The target is a bacterial SnoaL-like polyketide cyclase.

Target sequence: MKNPSVVLCIAIVSASLAACTQKSGETPDTASTAPAAAPQTAPAASGDAQVEANLKRFDQLDFDAYSLRKDMDLFRRLHCHDVKVVFPDGRVTNGIDAHVDDINNILFNGTPDSRITSHPIAFGSGEWTVATGVLEATFSEPMKLPDGKTLPPTGKQVKMSMATIAKWTDGCIAEEHLFWDNAEYMKQLGLSQ

Starting minibinder sequence: QETAEEVYEDFMDYAGPYLSEDQREELREAFEDFVEDKGDKASPSFIWWFLMLYAMYLLLNPR

Predicted starting complex, target first:
Amino acid sequence: MKNPSVVLCIAIVSASLAACTQKSGETPDTASTAPAAAPQTAPAASGDAQVEANLKRFDQLDFDAYSLRKDMDLFRRLHCHDVKVVFPDGRVTNGIDAHVDDINNILFNGTPDSRITSHPIAFGSGEWTVATGVLEATFSEPMKLPDGKTLPPTGKQVKMSMATIAKWTDGCIAEEHLFWDNAEYMKQLGLSQ
Amino acid sequence: QETAEEVYEDFMDYAGPYLSEDQREELREAFEDFVEDKGDKASPSFIWWFLMLYAMYLLLNPR
């Protein structure tokens, strides 16, 4: 008499061992191996739907608003009024008005075509999103210093990896962490070795 | 919030050793003019970036 339990152990027991098994061991793997239908036992967790909406908003922010300053009204609306922004040097800017000034003074000065057109890696959890991107720009116009001096354009193209971590509240970014290498940015602009 | 002077001191700790005495004086004057013009409107990150750019300007245009 074949014992069903024993046969299971021998034939199916241990997932990793494709072989024996074997085998054998598994829990609801059989249910899992029918992947055509995702379970709908609960609505997509509020966090999952929230994450999907915020990832879409972040795409709009970079692709439709930031890039070439196509829609600075949308850029402002996607940030909470009192947004906290942490720049790559660890320094903090508070408020959307100051953040817009920083964008203009740092990322569009001399580089009017600054843009981010893809997020190859993007995910989130709860109120948080993470996205990578590549900032592309051309140093095509004189970079203005506040005292009226200028750095002449080098004509060099920038293609710089970056990442953004954002905390969202009610569809606007309440906290934003920006990551890129300032030394690499200066180098690609042609301002340093 | 970090003050403009605190950002300047941090920058000079970072980059001051690479500047000549004359370049440090010129950077200080440019920084003082900048702060007088902008007052509270300049974020710490913009002040840092300005100091980086101005230091590069000085290094590319030695006296």

The structures, and every verdict on whether a change strengthens, weakens or preserves binding, are computed rather than measured.

## Variant 1: E2Q, D10S, Y57D

The binder's E2 and D10 form salt bridges with target R91, while its Y57 rests against target L145, K149 and L151. Does binding go up, go down or stay flat after E2Q, D10S and Y57D?

Predicted binding goes far down, and the starting design remains the incumbent. No reliable bound structure emerges. Removing the salt bridges and putting a charge beside leucines could both hurt, but their effects cannot be separated.

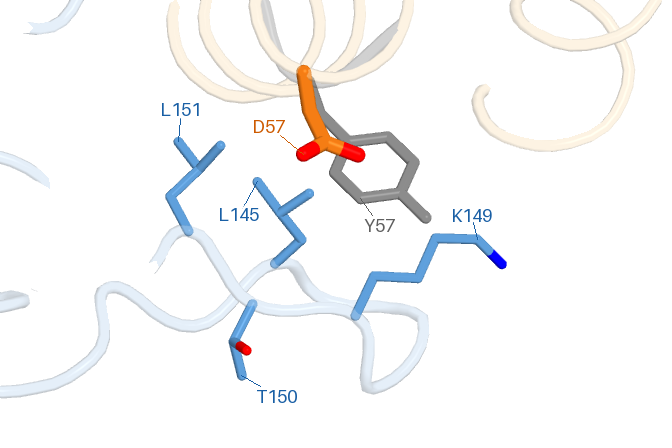
Y57D is overlaid on the earlier pose, with the old side chain gray, the new one orange and target L145, K149, T150 and L151 blue. Throughout, dashed lines are the polar contacts of just the one model drawn; only those that persist from model to model count as bonds in the text.

## Variant 2: F34E

F34, in the binder's second helix, lies against target P146. Is it true that F34E would impair recognition?

It is: predicted recognition is greatly impaired, and the incumbent stays. The variant cannot be placed with confidence. A charged glutamate is probably a poor substitute for a nonpolar surface against the proline ring.

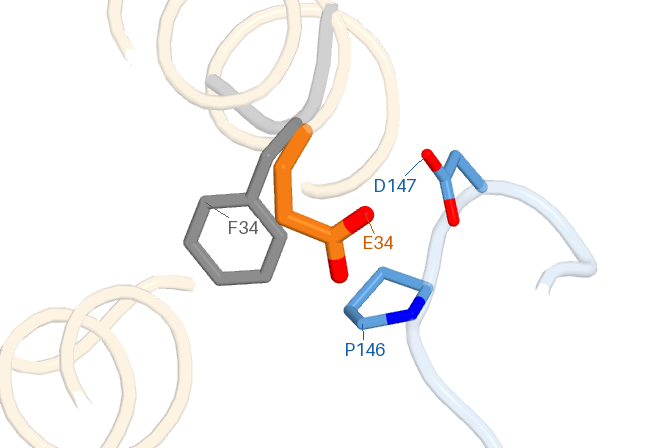
F34E is overlaid on the earlier pose beside target P146 and D147.

## Variant 3: E26W, F50L, Y57V

Binder E26 grazes target K149. In the binder's third helix, F50 meets target P146, and Y57 meets target L145, K149 and L151. Would a variant with E26W, F50L and Y57V bind better or worse than the incumbent?

Far worse, by prediction, with no trustworthy pose. Leucine and valine are nonpolar but may be too small to cover what the rings cover. The bulky new tryptophan could also contribute.

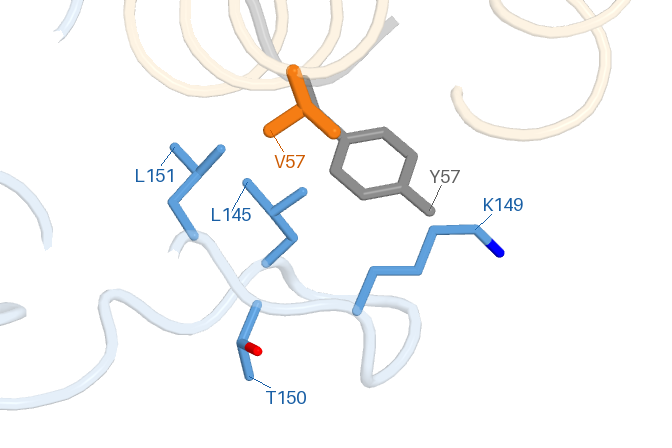
Y57V is overlaid on the earlier pose near target L145, K149 and L151.

## Variant 4: E2W, S45V, L53Q

Binder E2 pairs with target R91, S45 touches target F87, and L53 nestles among target M143, L145, L151 and M186. What is the effect of E2W, S45V and L53Q?

The predicted effect is unfavourable. W2 lies against target R91 without a salt bridge, and V45 reaches target F87, R91 and D102. Q53 hydrogen-bonds to the backbone of target N105 but leaves L151 and M186. A polar amide in this greasy patch is a plausible cost, though it is not tested alone.

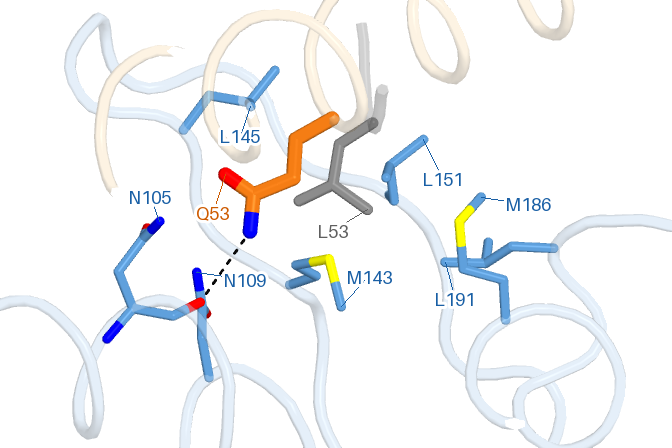
L53Q is shown with target N105, M143, L145, L151 and M186.

## Variant 5: E2Q, E26L, Y57H

Binder E2 pairs with target R91, E26 skims target K149, and Y57 covers target L145, K149 and L151. After E2Q, E26L and Y57H, does the binder hold on more or less avidly?

Less avidly, the prediction suggests. Q2 makes a hydrogen bond in place of the salt bridge, L26 has no lasting contact, and H57 only brushes target L151. Weaker charge pairing and less cover for the leucines may both matter.

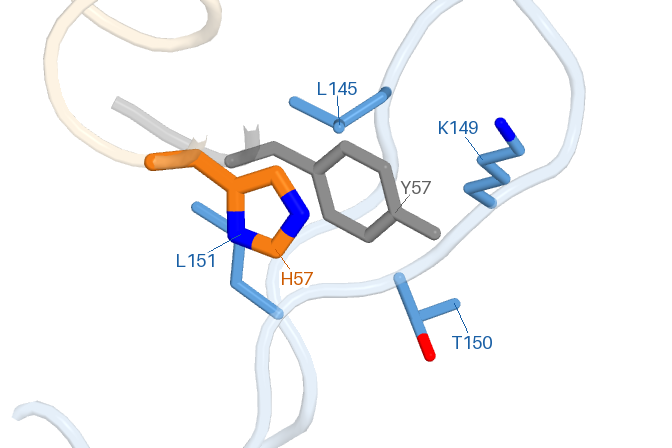
Y57H is shown with target L145, K149 and L151.

## Variant 6: W49I

W49, in the binder's third helix, presses against target I106, Y185 and M186. Is binding up, down or flat after W49I?

Sharply down in the prediction, with no dependable pose. This single change points to the tryptophan's importance, probably because a short, branched isoleucine cannot span the same hydrophobic surface.

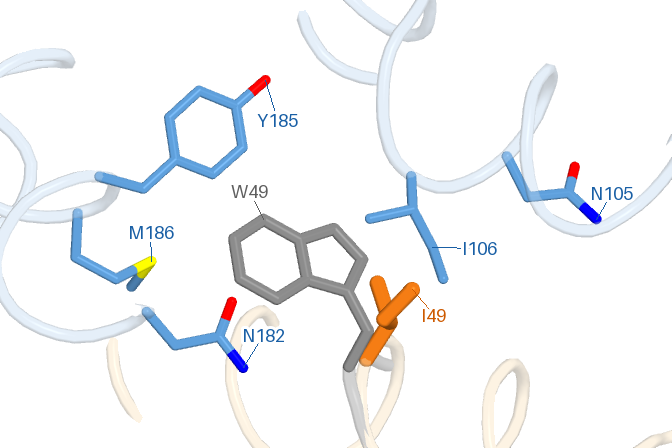
W49I is overlaid on the earlier pose among target I106, Y185 and M186.

## Variant 7: S45A

S45 sits near the start of the binder's third helix, against target F87. Is it true that S45A would impair recognition?

No, recognition is predicted to improve, and this variant becomes the incumbent. A45 still touches target F87, and binder V7 gains contact with target R91. Alanine favours helices and sheds a hydroxyl beside an aromatic ring, either of which could explain the gain.

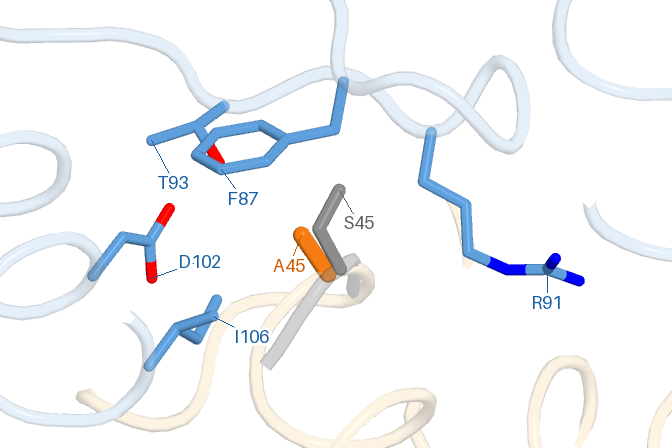
S45A is shown near target F87, R91 and D102, with the old binder overlaid on the new pose.

## Variant 8: F46Y, M52Q

In the incumbent's third helix, F46 touches target N105, and M52 touches target N182 and M186. Would F46Y with M52Q bind better or worse?

Better, as modelled, so both changes join S45A in the incumbent. Y46 stays against target N105, while Q52 keeps target M186 and hydrogen-bonds to N182. More polar side chains may suit these asparagine neighbours, but neither change can take the credit alone.

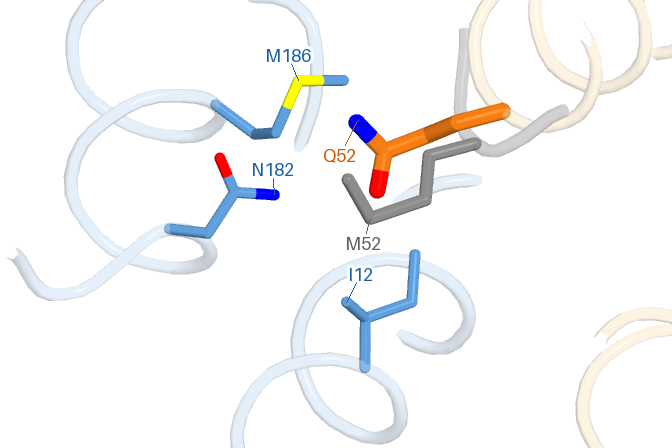
M52Q is shown with target I12, N182 and M186.

## Variant 9: D33A, M56N

Binder D33 has no lasting target contact, and M56 now touches target C9. How do D33A and M56N affect binding?

The predicted effect is about neutral, and the incumbent stays. The pose shifts, with N56 meeting target S192 and binder L53 reaching target L191. Binder Q52 loses its hydrogen bond, and L53 and Y54 leave target L145. Gains and losses may cancel.

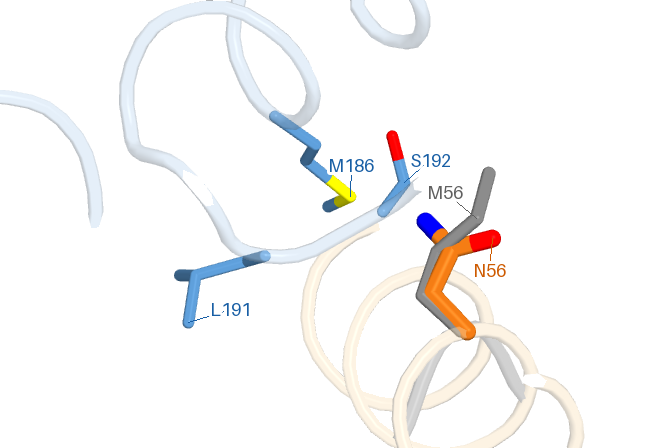
M56N is shown near target M186, L191 and S192, with the old binder overlaid on the new pose.

## Variant 10: Y14W, S43N, Y46S

Binder Y14 touches target I12 and hydrogen-bonds to its backbone. S43, in a binder loop, touches target T93 and hydrogen-bonds to D102, while Y46 leans on target N105. Is binding more or less avid after Y14W, S43N and Y46S?

Less avid, by prediction. In a shifted pose, W14 has no stable contact, N43 hydrogen-bonds to target D102 and the A98 backbone, and S46 to target D102 and N105. The added bonds, which must compete with water, may not repay the lost aromatic contacts.

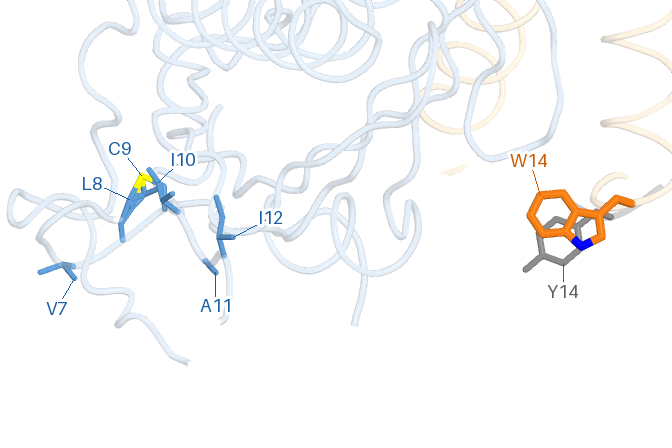
Y14W is shown beside the target stretch from V7 to I12.

## Variant 11: D13E

D13, in the binder's first helix, makes no consistent target contact. Does D13E send binding up or down, or leave it flat?

Predicted binding is essentially flat, and D13 stays. E13 also finds no partner, so a longer side chain with the same charge probably matters little here.

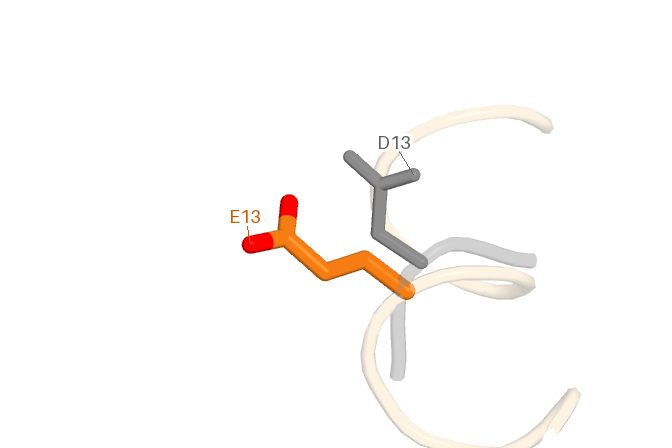
D13E is shown with no target residue close enough to draw.

## Variant 12: K38Y, S43T

Binder K38 has no regular target partner, while S43 touches target T93 and hydrogen-bonds to D102. Is it true that K38Y with S43T would impair recognition?

Yes, predicted recognition suffers. Y38 finds no partner and T43 keeps the bond to target D102, but the pose shifts. Binder Y54 loses target L145 and its hydrogen bond to D147, and binder D33 approaches that like-charged aspartate. The cost may lie in this rearrangement, which either change could cause.

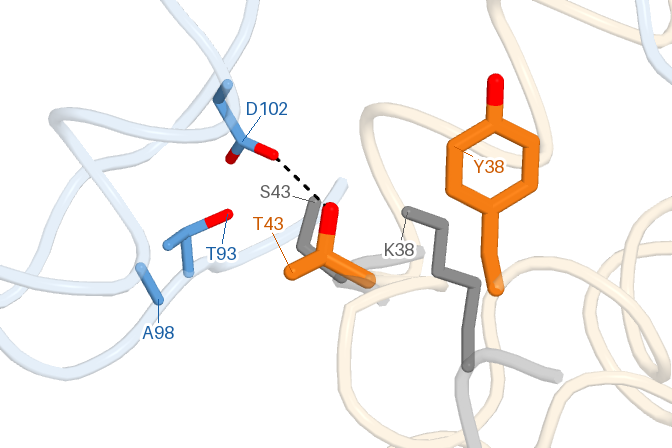
S43T and K38Y are shown with target T93, A98 and D102.

## Variant 13: F34L, D37E, M56N

In the binder's second helix, F34 lies on target P146 and D37 has no stable contact. Binder M56 touches target C9. Would F34L, D37E and M56N bind better or worse than the incumbent?

Better, according to the prediction, and all three are carried forward. In a shifted pose, L34 keeps target P146, while E37 reaches that proline and hydrogen-bonds to the backbone of target D147. N56 meets target S192, and binder K38 hydrogen-bonds to target N105.

The gain comes despite binder Q52 losing its hydrogen bond and D33 nearing target D147. Glutamate's extra reach is a plausible contributor, since M56N brings no net gain in variant 9, but D37E is not tested alone.

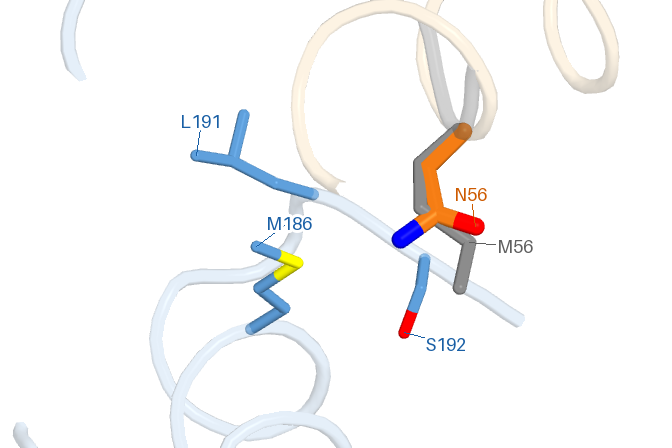
M56N is shown beside target M186, L191 and S192, with the old binder superimposed on the new pose.

## Variant 14: Q1V, L53Y

Binder Q1 grazes target N94, and L53 now sits among target M143, L151 and L191. What do Q1V and L53Y do to binding?

Their predicted effect is strongly unfavourable. V1 has no lasting contact, while Y53 keeps the leucine's partners and adds target M186, so the contacts do not explain the drop. Taken with the L53Q variant, this suggests a patch that prefers a compact, wholly nonpolar side chain.

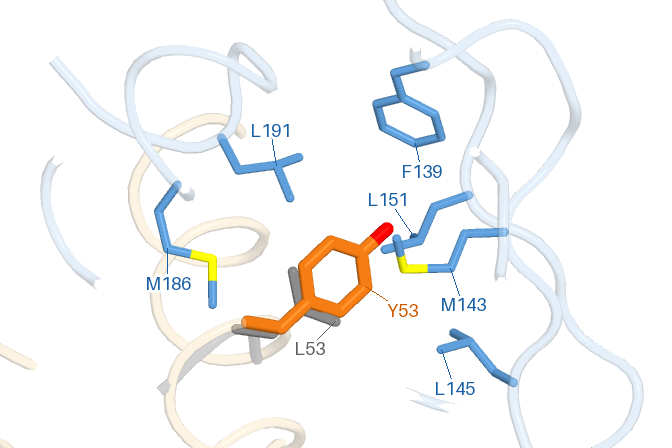
L53Y is shown among target M143, L151, M186 and L191.

## Variant 15: R63Q

R63 ends the binder chain and has no persistent target contact. After R63Q, is binding more or less avid?

Apparently neither: predicted binding is about the same, and R63 stays. Q63 is equally unengaged, so this charge probably contributes little.

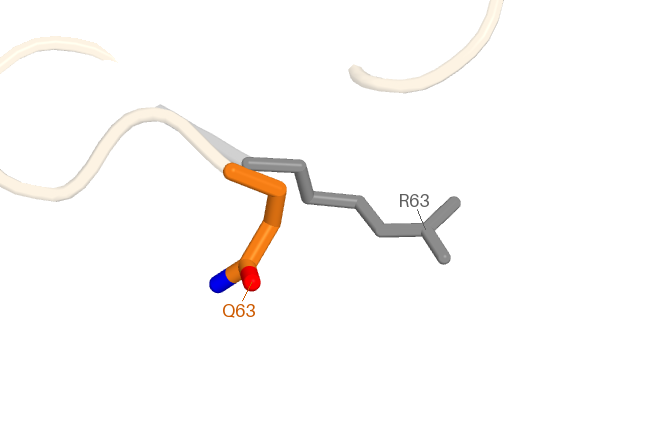
R63Q is shown with no target residue within drawing range.

## Variant 16: Q1V, W49Y, N56Y

Binder Q1 brushes target N94, W49 spans target I106, N182, Y185 and M186, and N56 touches target S192. Is binding up, down or flat after Q1V, W49Y and N56Y?

Far down, as computed. V1 has no partner, Y49 keeps only target I106 and M186, and Y56 meets target L191. The pose shifts, and binder E37 and K38 lose their hydrogen bonds. The smaller ring at position 49 is a likely cause given W49I, though the other changes may share the blame.

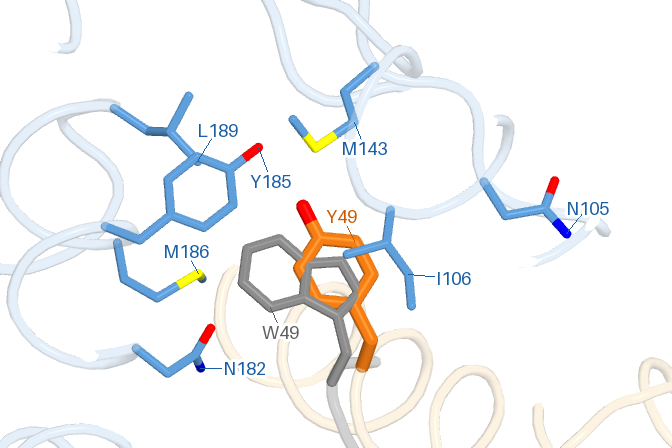
W49Y is shown with target I106, N182, Y185 and M186.

## Variant 17: Q52S

In the incumbent, Q52 rests against target M186. Is it true that Q52S would impair recognition?

No, predicted recognition holds about steady, and the incumbent stays. S52 still touches target M186, suggesting that glutamine's length and amide are dispensable in this pose.

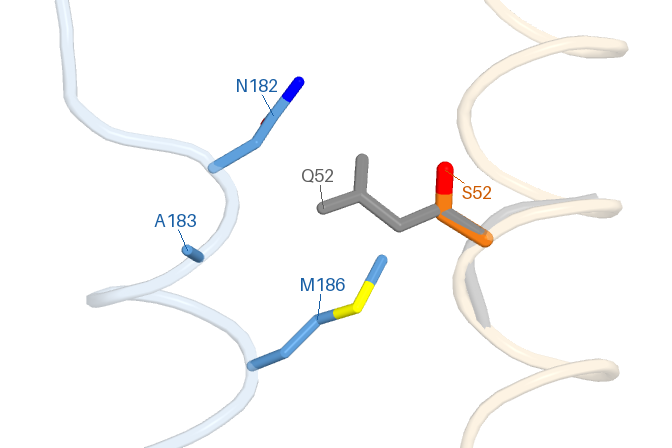
Q52S is shown with target N182, A183 and M186.

## What the target wants

The best design overall is variant 13, which carries F34L, D37E, S45A, F46Y, M52Q and M56N. It is predicted to bind far better than the starting design, with a confidently modelled interface.

Final sequence: QETAEEVYEDFMDYAGPYLSEDQREELREAFEDLVEEKGDKASPAYIWWFLQLYANYLLLNPR

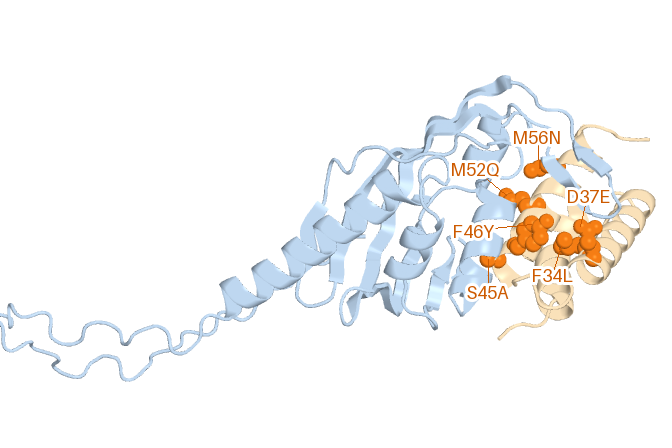
The whole final complex is shown with the target pale blue, the binder pale orange and the side chains that differ from the start as orange spheres.

The predictions favour an interface built on the binder's third helix. They favour the broad ring of W49 over target I106, Y185 and M186, the compact L53 among target M143, L151 and L191, and the small A45 against target F87. Aromatic side chains at binder positions 46, 50 and 57 also appear preferred, although the evidence for these and for L53 comes from combined changes.

Around that core, the favoured design has nonpolar L34 against target P146 and E37 reaching the backbone of target D147. It keeps the small S43 bonded to target D102, and acidic E2 and D10 beside target R91. Binder positions 13, 52 and 63 tolerate the polar replacements tried.

The predictions argue against shrinking W49 or putting an acid at position 34 and, less directly, against polar or bulky replacements for L53 and smaller ones for Y57. Extra hydrogen bonds are no assurance of better predicted binding when hydrophobic contact is given up.